Side-chain changes in a minibinder against a GNAT family N-acetyltransferase

The target was a GNAT family N-acetyltransferase from Actinomycetes.

Target sequence: MTNGDQNNDGHGSTVVDAPDHNRYEIHVDGQRAGFAAYIDADNQRIFHHTVVDDQYSGRGLAGELVTAALSRTRDAGKRIVPVCSYVAKFVEKHHEFDDVVDPVTPAALEIAGAENK

Starting binder sequence: SKSYIYTDEDGVDYEVFLFVEPDGKKAVEVNADISDDDDDSNVGIIAEEESQLEALAEEGIAKLIARKKALQ

The predicted pose of the binder on its target:
């Protein structure tokens, strides 16, 4: 009963906004499984790290996390700067965000590098 | 926070980041362009202690190398 099955929570994953920590988190069964970290500068959201814990590998969680993170960034009226290699590769493949992706400039790299200190 | 490139025997580069999150948790991120699949090219490991980060970085690199070999 595929169309009548309204229980679509089989993998138990949820992407949660965590603005106090400047990231989007993905949670599985109440546990944080990963995050996409950013820095806001003016109207740009600079994504600098993407982590999904290896114990959750192979479930598509990184793709789910980044899809939600970029969608919510666009919905908030912000632009995407893909400093993180994962997000950079993601937006090269997933063109639905092309109109809100900004180039990775030296200024953006400097801002992202400040977080690594 | 620390980053470096590990280059394997085939000349493939693995971009490694070791960092502390704002909430104090520690993480390793390893990226390599080894597949067109989004999930194959990244591994993350969340650590409980900063002292684990270098060993976990080695583990993350090894996991991506194993994935690369399995894809060949």
């Amino acid at each position: 009963m595929t169309n009548g099955d309204q229980n679509n929570d089989g993998h138990g994953s949820t992407v949660v906004d965590a603005p106090d920590h400047n990231r989007y988190e993905i949670h599985v069964d109440g546990q944080r499984a990963g995050f996409a970290a950013y820095i806001d500068a003016d109207n740009q959201r600079i994504f600098h790290h993407t982590v999904v814990d290896d114990q959750y590998s192979g479930r598509g969680l990184a793709g789910e996390l980044v899809t939600a993170a970029l969608s919510r960034t666009r919905d908030a009226g912000k632009r995407i700067v893909p400093v993180c290699s994962y997000v950079a590769k993601f937006v090269e493949k997933h063109h639905e965000f092309d109109d809100v992706v900004d180039p990775v400039t030296p200024a953006a790299l400097e801002i992202a590098g400040a977080e690594n200190k | 926070s620390k980053s470096y490139i590990y280059t394997d025997e085939d000349g493939v580069d693995y971009e490694v980041f070791l960092f502390v999150e704002p909430d104090g948790k520690k993480a390793v991120e390893v990226n390599a362009d080894i597949s067109d699949d989004d999930d194959d090219s990244n591994v993350g490991i969340i650590a409980e202690e900063e002292s684990q980060l270098e060993a976990l970085a080695e583990e993350g690199i090894a996991k991506l190398i194993a994935r690369k070999k399995a894809l060949q």

All structures and binding outcomes described here were computed, and none was measured.

1. The first variant carried Glu29Asp, in the binder's third strand. Glu29 had hydrogen-bonded to target His49 and the backbone of Thr50, lying against both residues and Val51. The predicted effect on binding was unfavorable. The variant could not be placed reliably on the target, but since aspartate retains the charge, its shorter reach was the likely difficulty.

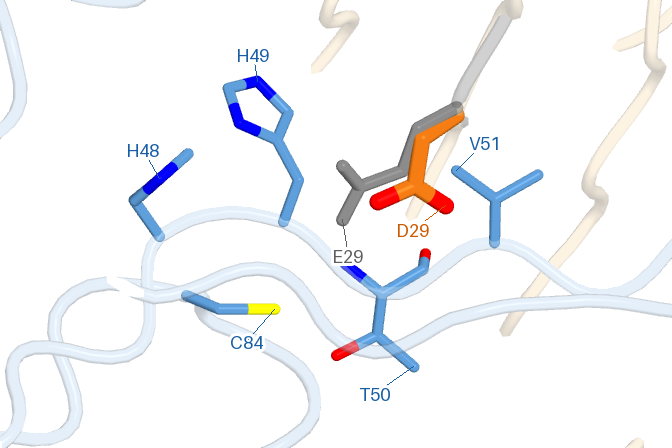
Glu29Asp near target His49, Thr50 and Val51, with the old side chain in gray, the new one in orange and target residues in blue. Throughout, dashed lines are the polar contacts of just the one model drawn; the discussion ignores those that don't recur across predictions.

2. Glu21Arg reversed a charge in the binder's second strand, where glutamate had formed salt bridges with target Arg23 and Arg32 and rested against Phe35. Predicted binding dropped sharply. No dependable model of the complex emerged, although repulsion between the new arginine and the target's arginines was a reasonable inference.

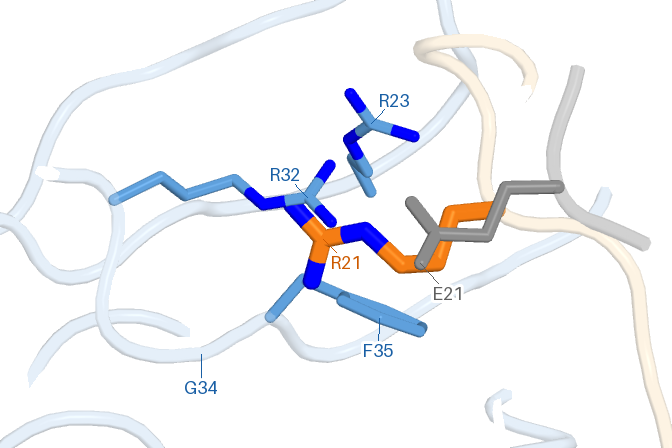
Glu21Arg superimposed on the earlier design's pose, beside target Arg23, Arg32 and Phe35.

3. Ala27Glu replaced a third-strand alanine that had only grazed target Phe35. Modelled engagement of the target was reduced relative to the starting design. The bound arrangement was uncertain, but a larger, charged side chain was probably hard to accommodate beside the aromatic ring.

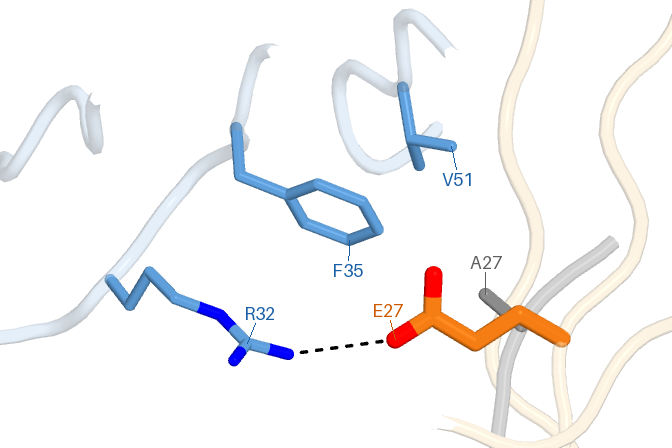
Ala27Glu with target Arg32, Phe35 and Val51.

4. Lys25Leu altered the same binder strand at a lysine that had made only marginal contact with target Arg32. Set against the starting design, its predicted binding was far superior, and the change was carried forward. Leucine lay against target Arg23, Arg32 and Phe35. Elsewhere, binder Phe17 gained contact with target Asn116, while binder Glu21 lost its hold on target Arg32 and Phe35. Leucine probably helped by removing a positive charge near the arginines and covering their hydrocarbon stems together with the neighboring ring.

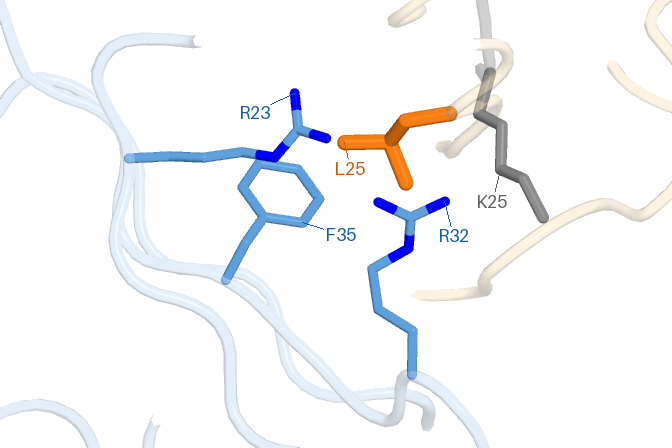
Lys25Leu with target Arg23, Arg32 and Phe35.

5. Leu25Tyr put an aromatic residue in place of the leucine now touching target Arg23, Arg32 and Phe35. The prediction was that this variant might well bind much less tightly than the best design so far. Tyrosine kept those partners, reached target Glu25 and Gly34, and hydrogen-bonded to the Gly34 backbone. However, binder Phe19 lost contact with target Val51, and binder Asp23 lost its salt bridge to target Arg32. The ring may have disturbed the surrounding fit despite its added contacts.

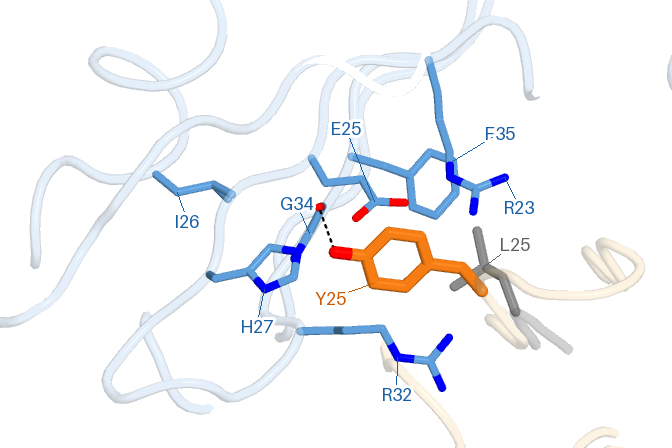
Leu25Tyr among target residues including Arg23, Glu25, Arg32, Gly34 and Phe35.

6. Phe19Leu reduced a second-strand side chain that had rested on target Phe35, His49 and Val51. Computed binding was better than that of the best design so far, and the change was retained alongside Lys25Leu. Leucine still touched Phe35 and His49, but not Val51. Binder Glu29 settled against target His49, and binder Asn31 and the Ser35 backbone gained hydrogen bonds to target Ser85 and Lys89, respectively, although salt bridges to target Arg32 and Lys89 were lost. The smaller nonpolar residue may have let its neighbors seat more closely.

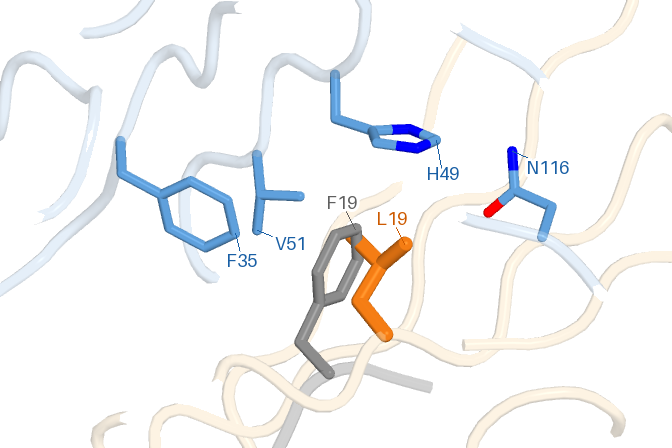
Phe19Leu with target Phe35, His49, Val51 and Asn116.

7. Asn31Gln lengthened the third-strand amide that had hydrogen-bonded to target Ser85. The change was predicted to be unfavorable for binding. Glutamine preserved that bond, but binder Asp38 lost its salt bridge to target Lys93, and binder Ser41 its hydrogen bond to target Lys89. Accommodating the extra methylene group perhaps displaced the loop carrying those binder residues.

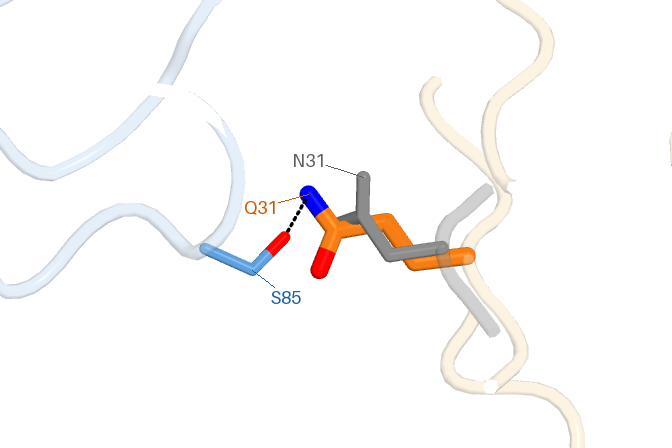
Asn31Gln beside target Ser85.

8. Ser35Tyr changed a binder loop residue whose backbone had hydrogen-bonded to target Lys89. With this change, modelled binding fell. Tyrosine found no lasting partner on the target, and the contacts of binder Asp36 with target Lys93 and binder Asp38 with target Tyr86 disappeared. The bulky ring probably altered the way the loop met the target helix.

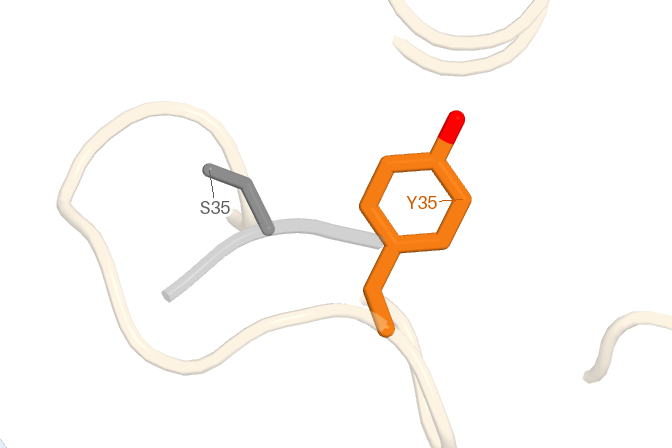
Ser35Tyr with the old binder superimposed on the new pose and no target residue near enough to be drawn.

9. Ile46Thr introduced a smaller, polar residue into the binder's fourth strand. Isoleucine had lain against target Ala33 and Asp53, with a hydrogen bond from its backbone to Asp53. Predicted engagement was greatly reduced relative to the best design so far. No trustworthy bound structure was obtained, so the loss of nonpolar packing remained a tentative explanation.

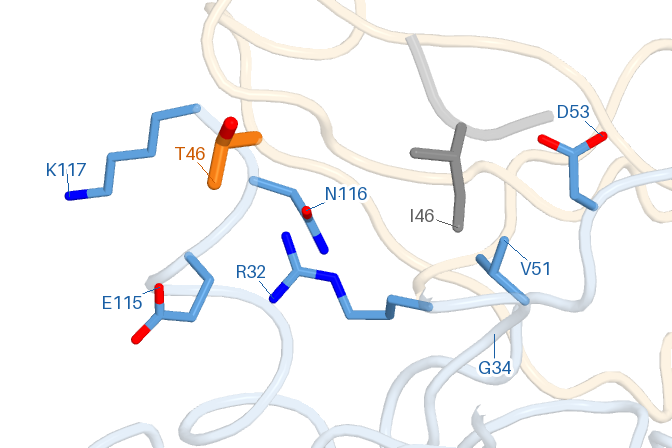
Ile46Thr superimposed on the earlier design's pose, with target residues including Arg32, Gly34, Val51 and Asp53.

10. Leu25Tyr was tried again, now in the binder containing Leu19, where Leu25 still touched target Arg23, Arg32 and Phe35. Against the best design so far, its computed binding was far inferior. This time tyrosine contacted only Arg32, and binder Asp38 and Ser41 lost their bonds to target Lys93 and Lys89. Similar outcomes from such different tyrosine contacts suggested that the site suited leucine's compact shape better than a large ring.

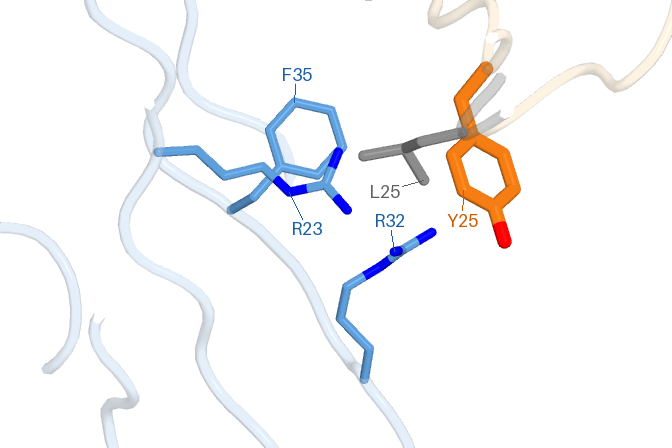
Leu25Tyr with target Arg23, Arg32 and Phe35.

11. Ala27Val enlarged the binder alanine, which by now sat against target Phe35 and Val51. This variant was expected to bind much less tightly than the best design so far. Valine touched the same residues, but binder Leu19 lost contact with target Phe35, and binder Asn31 its hydrogen bond to target Ser85. Together with Ala27Glu, this implied that there was little room for anything beyond a methyl group, whether charged or nonpolar.

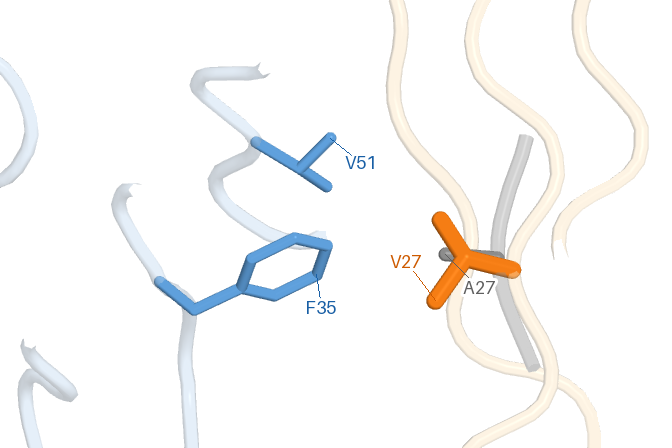
Ala27Val beside target Phe35 and Val51.

12. Glu29Thr removed the binder carboxylate that had hydrogen-bonded to target His49, from a side chain lying along His49 and Val51. Predicted binding was worse than that of the best design so far. Threonine kept only the Val51 contact, and binder Ser35 and Ser41 lost hydrogen bonds to target Lys89. Like aspartate, it was probably too short to engage the histidine well.

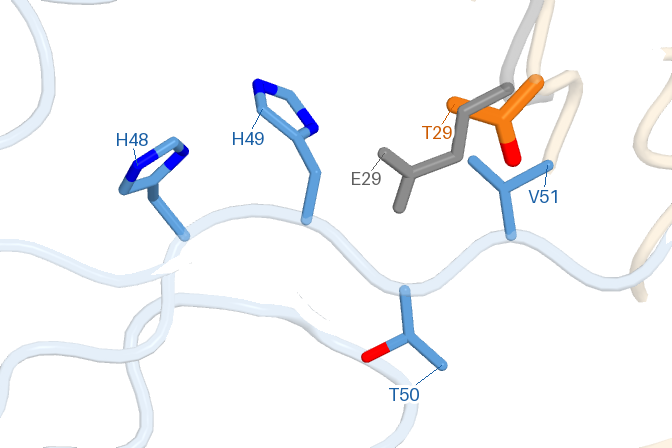
Glu29Thr with target His48, His49, Thr50 and Val51.

13. Ile46Val trimmed a carbon from the binder residue that had touched target Ala33 and Asp53. The computed effect on binding was strongly unfavorable. Valine maintained both the packing and the backbone hydrogen bond with Asp53, but no longer reached Ala33. Because valine is nonpolar, the result suggested that isoleucine's full length mattered, and that polarity alone did not account for the threonine result.

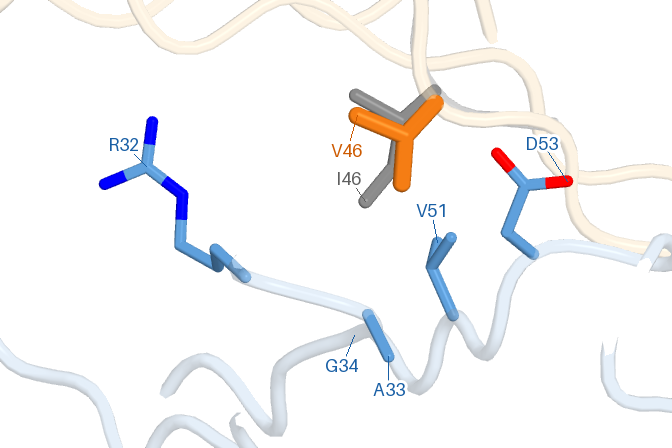
Ile46Val with target residues including Ala33, Val51 and Asp53.

14. Gly44Ala added a methyl group to the binder's fourth strand, where glycine had formed a main-chain hydrogen bond with the backbone of target Asp54. Binding dropped in the prediction. Alanine kept that bond and added contact with target Val51, while binder Asn31 lost its bond to target Ser85. Crowding was possible, but the local contacts did not explain the decline.

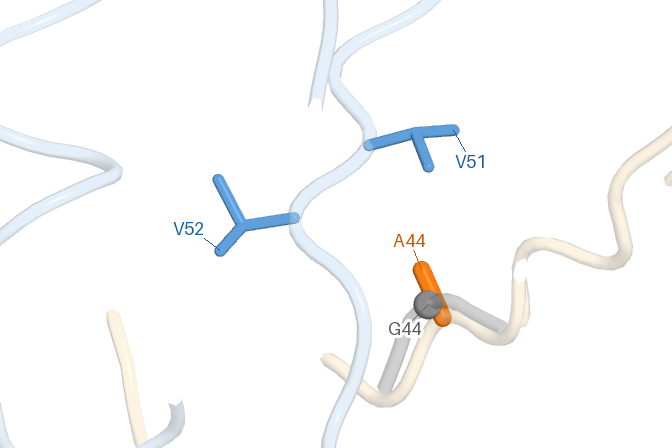
Gly44Ala beside target Val51 and Val52.

15. Lys2Glu reversed the charge of a first-strand residue that had just brushed target Asn116. Modelled engagement was comparable to that of the best design so far, and the change was not retained. Glutamate made equally slight contact. Binder Asn42 gained contact with target Tyr86, while binder Ser1 lost its backbone hydrogen bond with target Lys117. The position appeared too peripheral for its charge to matter much.

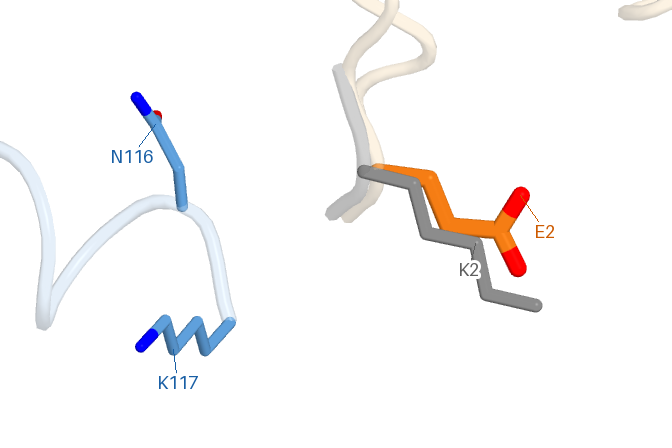
Lys2Glu near target Asn116 and Lys117.

16. Lys2Gln placed a neutral amide at the same binder position, on the fringe of target Asn116. Its predicted binding was essentially indistinguishable from that of the best design so far, so lysine stayed. Glutamine also only skimmed Asn116, and the bond between binder Ser1 and target Lys117 was again absent, suggesting that this bond contributed little.

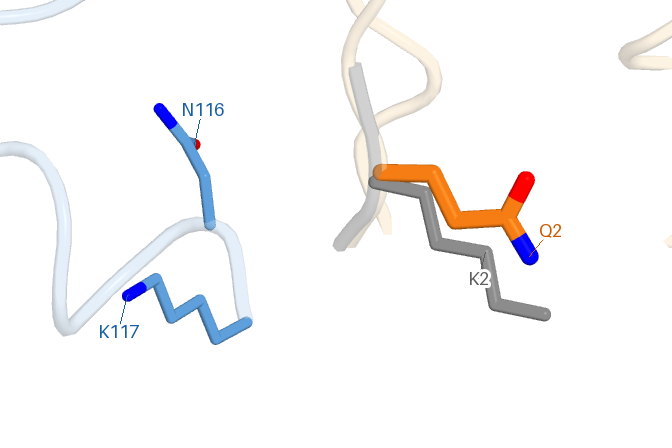
Lys2Gln near target Asn116 and Lys117.

17. Glu29Trp substituted a large aromatic residue for the binder glutamate that had bonded to target His49 and lain against it and Val51. In the prediction, this variant might well bind far less tightly than the best design so far. Tryptophan touched both residues but made no hydrogen bond to His49, and binder Ser41 lost its bond to target Lys89. Bulk apparently could not replace a carboxylate held at a suitable distance.

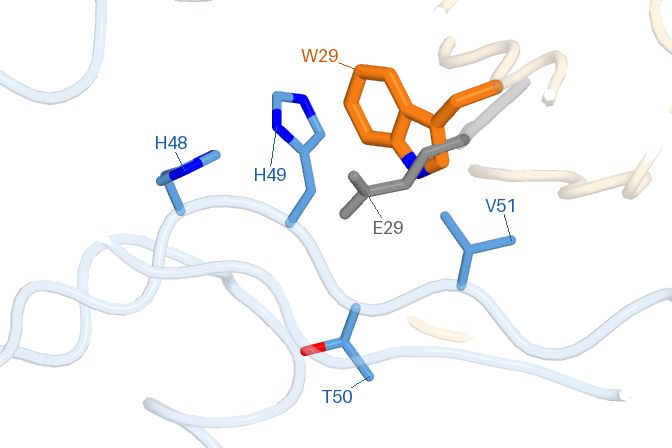
Glu29Trp with target His48, His49, Thr50 and Val51.

18. Asp38Pro replaced a binder loop residue that had touched target Tyr86 and formed a salt bridge with Lys93. Predicted binding was better than that of the best design so far, and the change was kept. Proline nestled against target Tyr86, Lys89 and Phe90, and binder Asp39 and Ser41 gained packing against Tyr86 and Lys89, respectively. Binder Glu29 also regained its bond to the target Thr50 backbone. Nonpolar contact with the helix, perhaps aided by a stiffer loop, seemed to outweigh the loss of the salt bridge and of hydrogen bonds to target Ser85 and Lys93.

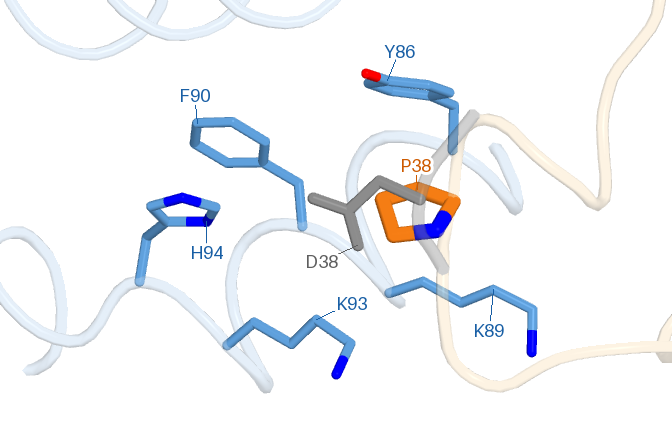
Asp38Pro with target Tyr86, Lys89, Phe90, Lys93 and His94.

The best design overall combined Lys25Leu, Phe19Leu and Asp38Pro. It was predicted to bind far better than the starting design, and its interface was modelled with confidence.

Final binder sequence: SKSYIYTDEDGVDYEVFLLVEPDGLKAVEVNADISDDPDDSNVGIIAEEESQLEALAEEGIAKLIARKKALQ

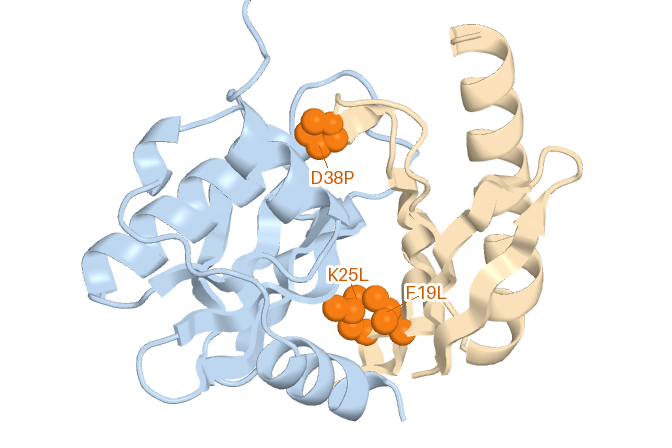
The whole final complex, with the target in pale blue, the binder in pale orange and the side chains that differ from the start as orange spheres.

Taken together, the predictions favored closely sized nonpolar side chains against the target's strands. On the binder, these were Leu25 against target Arg23, Arg32 and Phe35, Leu19 against Phe35 and His49, and Ile46 reaching Ala33. Binder positions 27 and 44 did best as alanine and glycine, probably because the two proteins approached closely there. Facing the target helix, proline at binder position 38 was preferred to aspartate beside Tyr86 and Phe90.

Among the binder's polar residues, the predictions favored glutamate at position 29 to reach target His49 and the Thr50 backbone, asparagine over glutamine at 31, and serine over tyrosine at 35. Position 2 tolerated positive, negative and neutral side chains. They disfavored positive charge at binder positions 21 and 25 near the target's arginines, large rings at 25, 29 and 35, added bulk at 27 and 44, and shorter side chains at 29 and 46.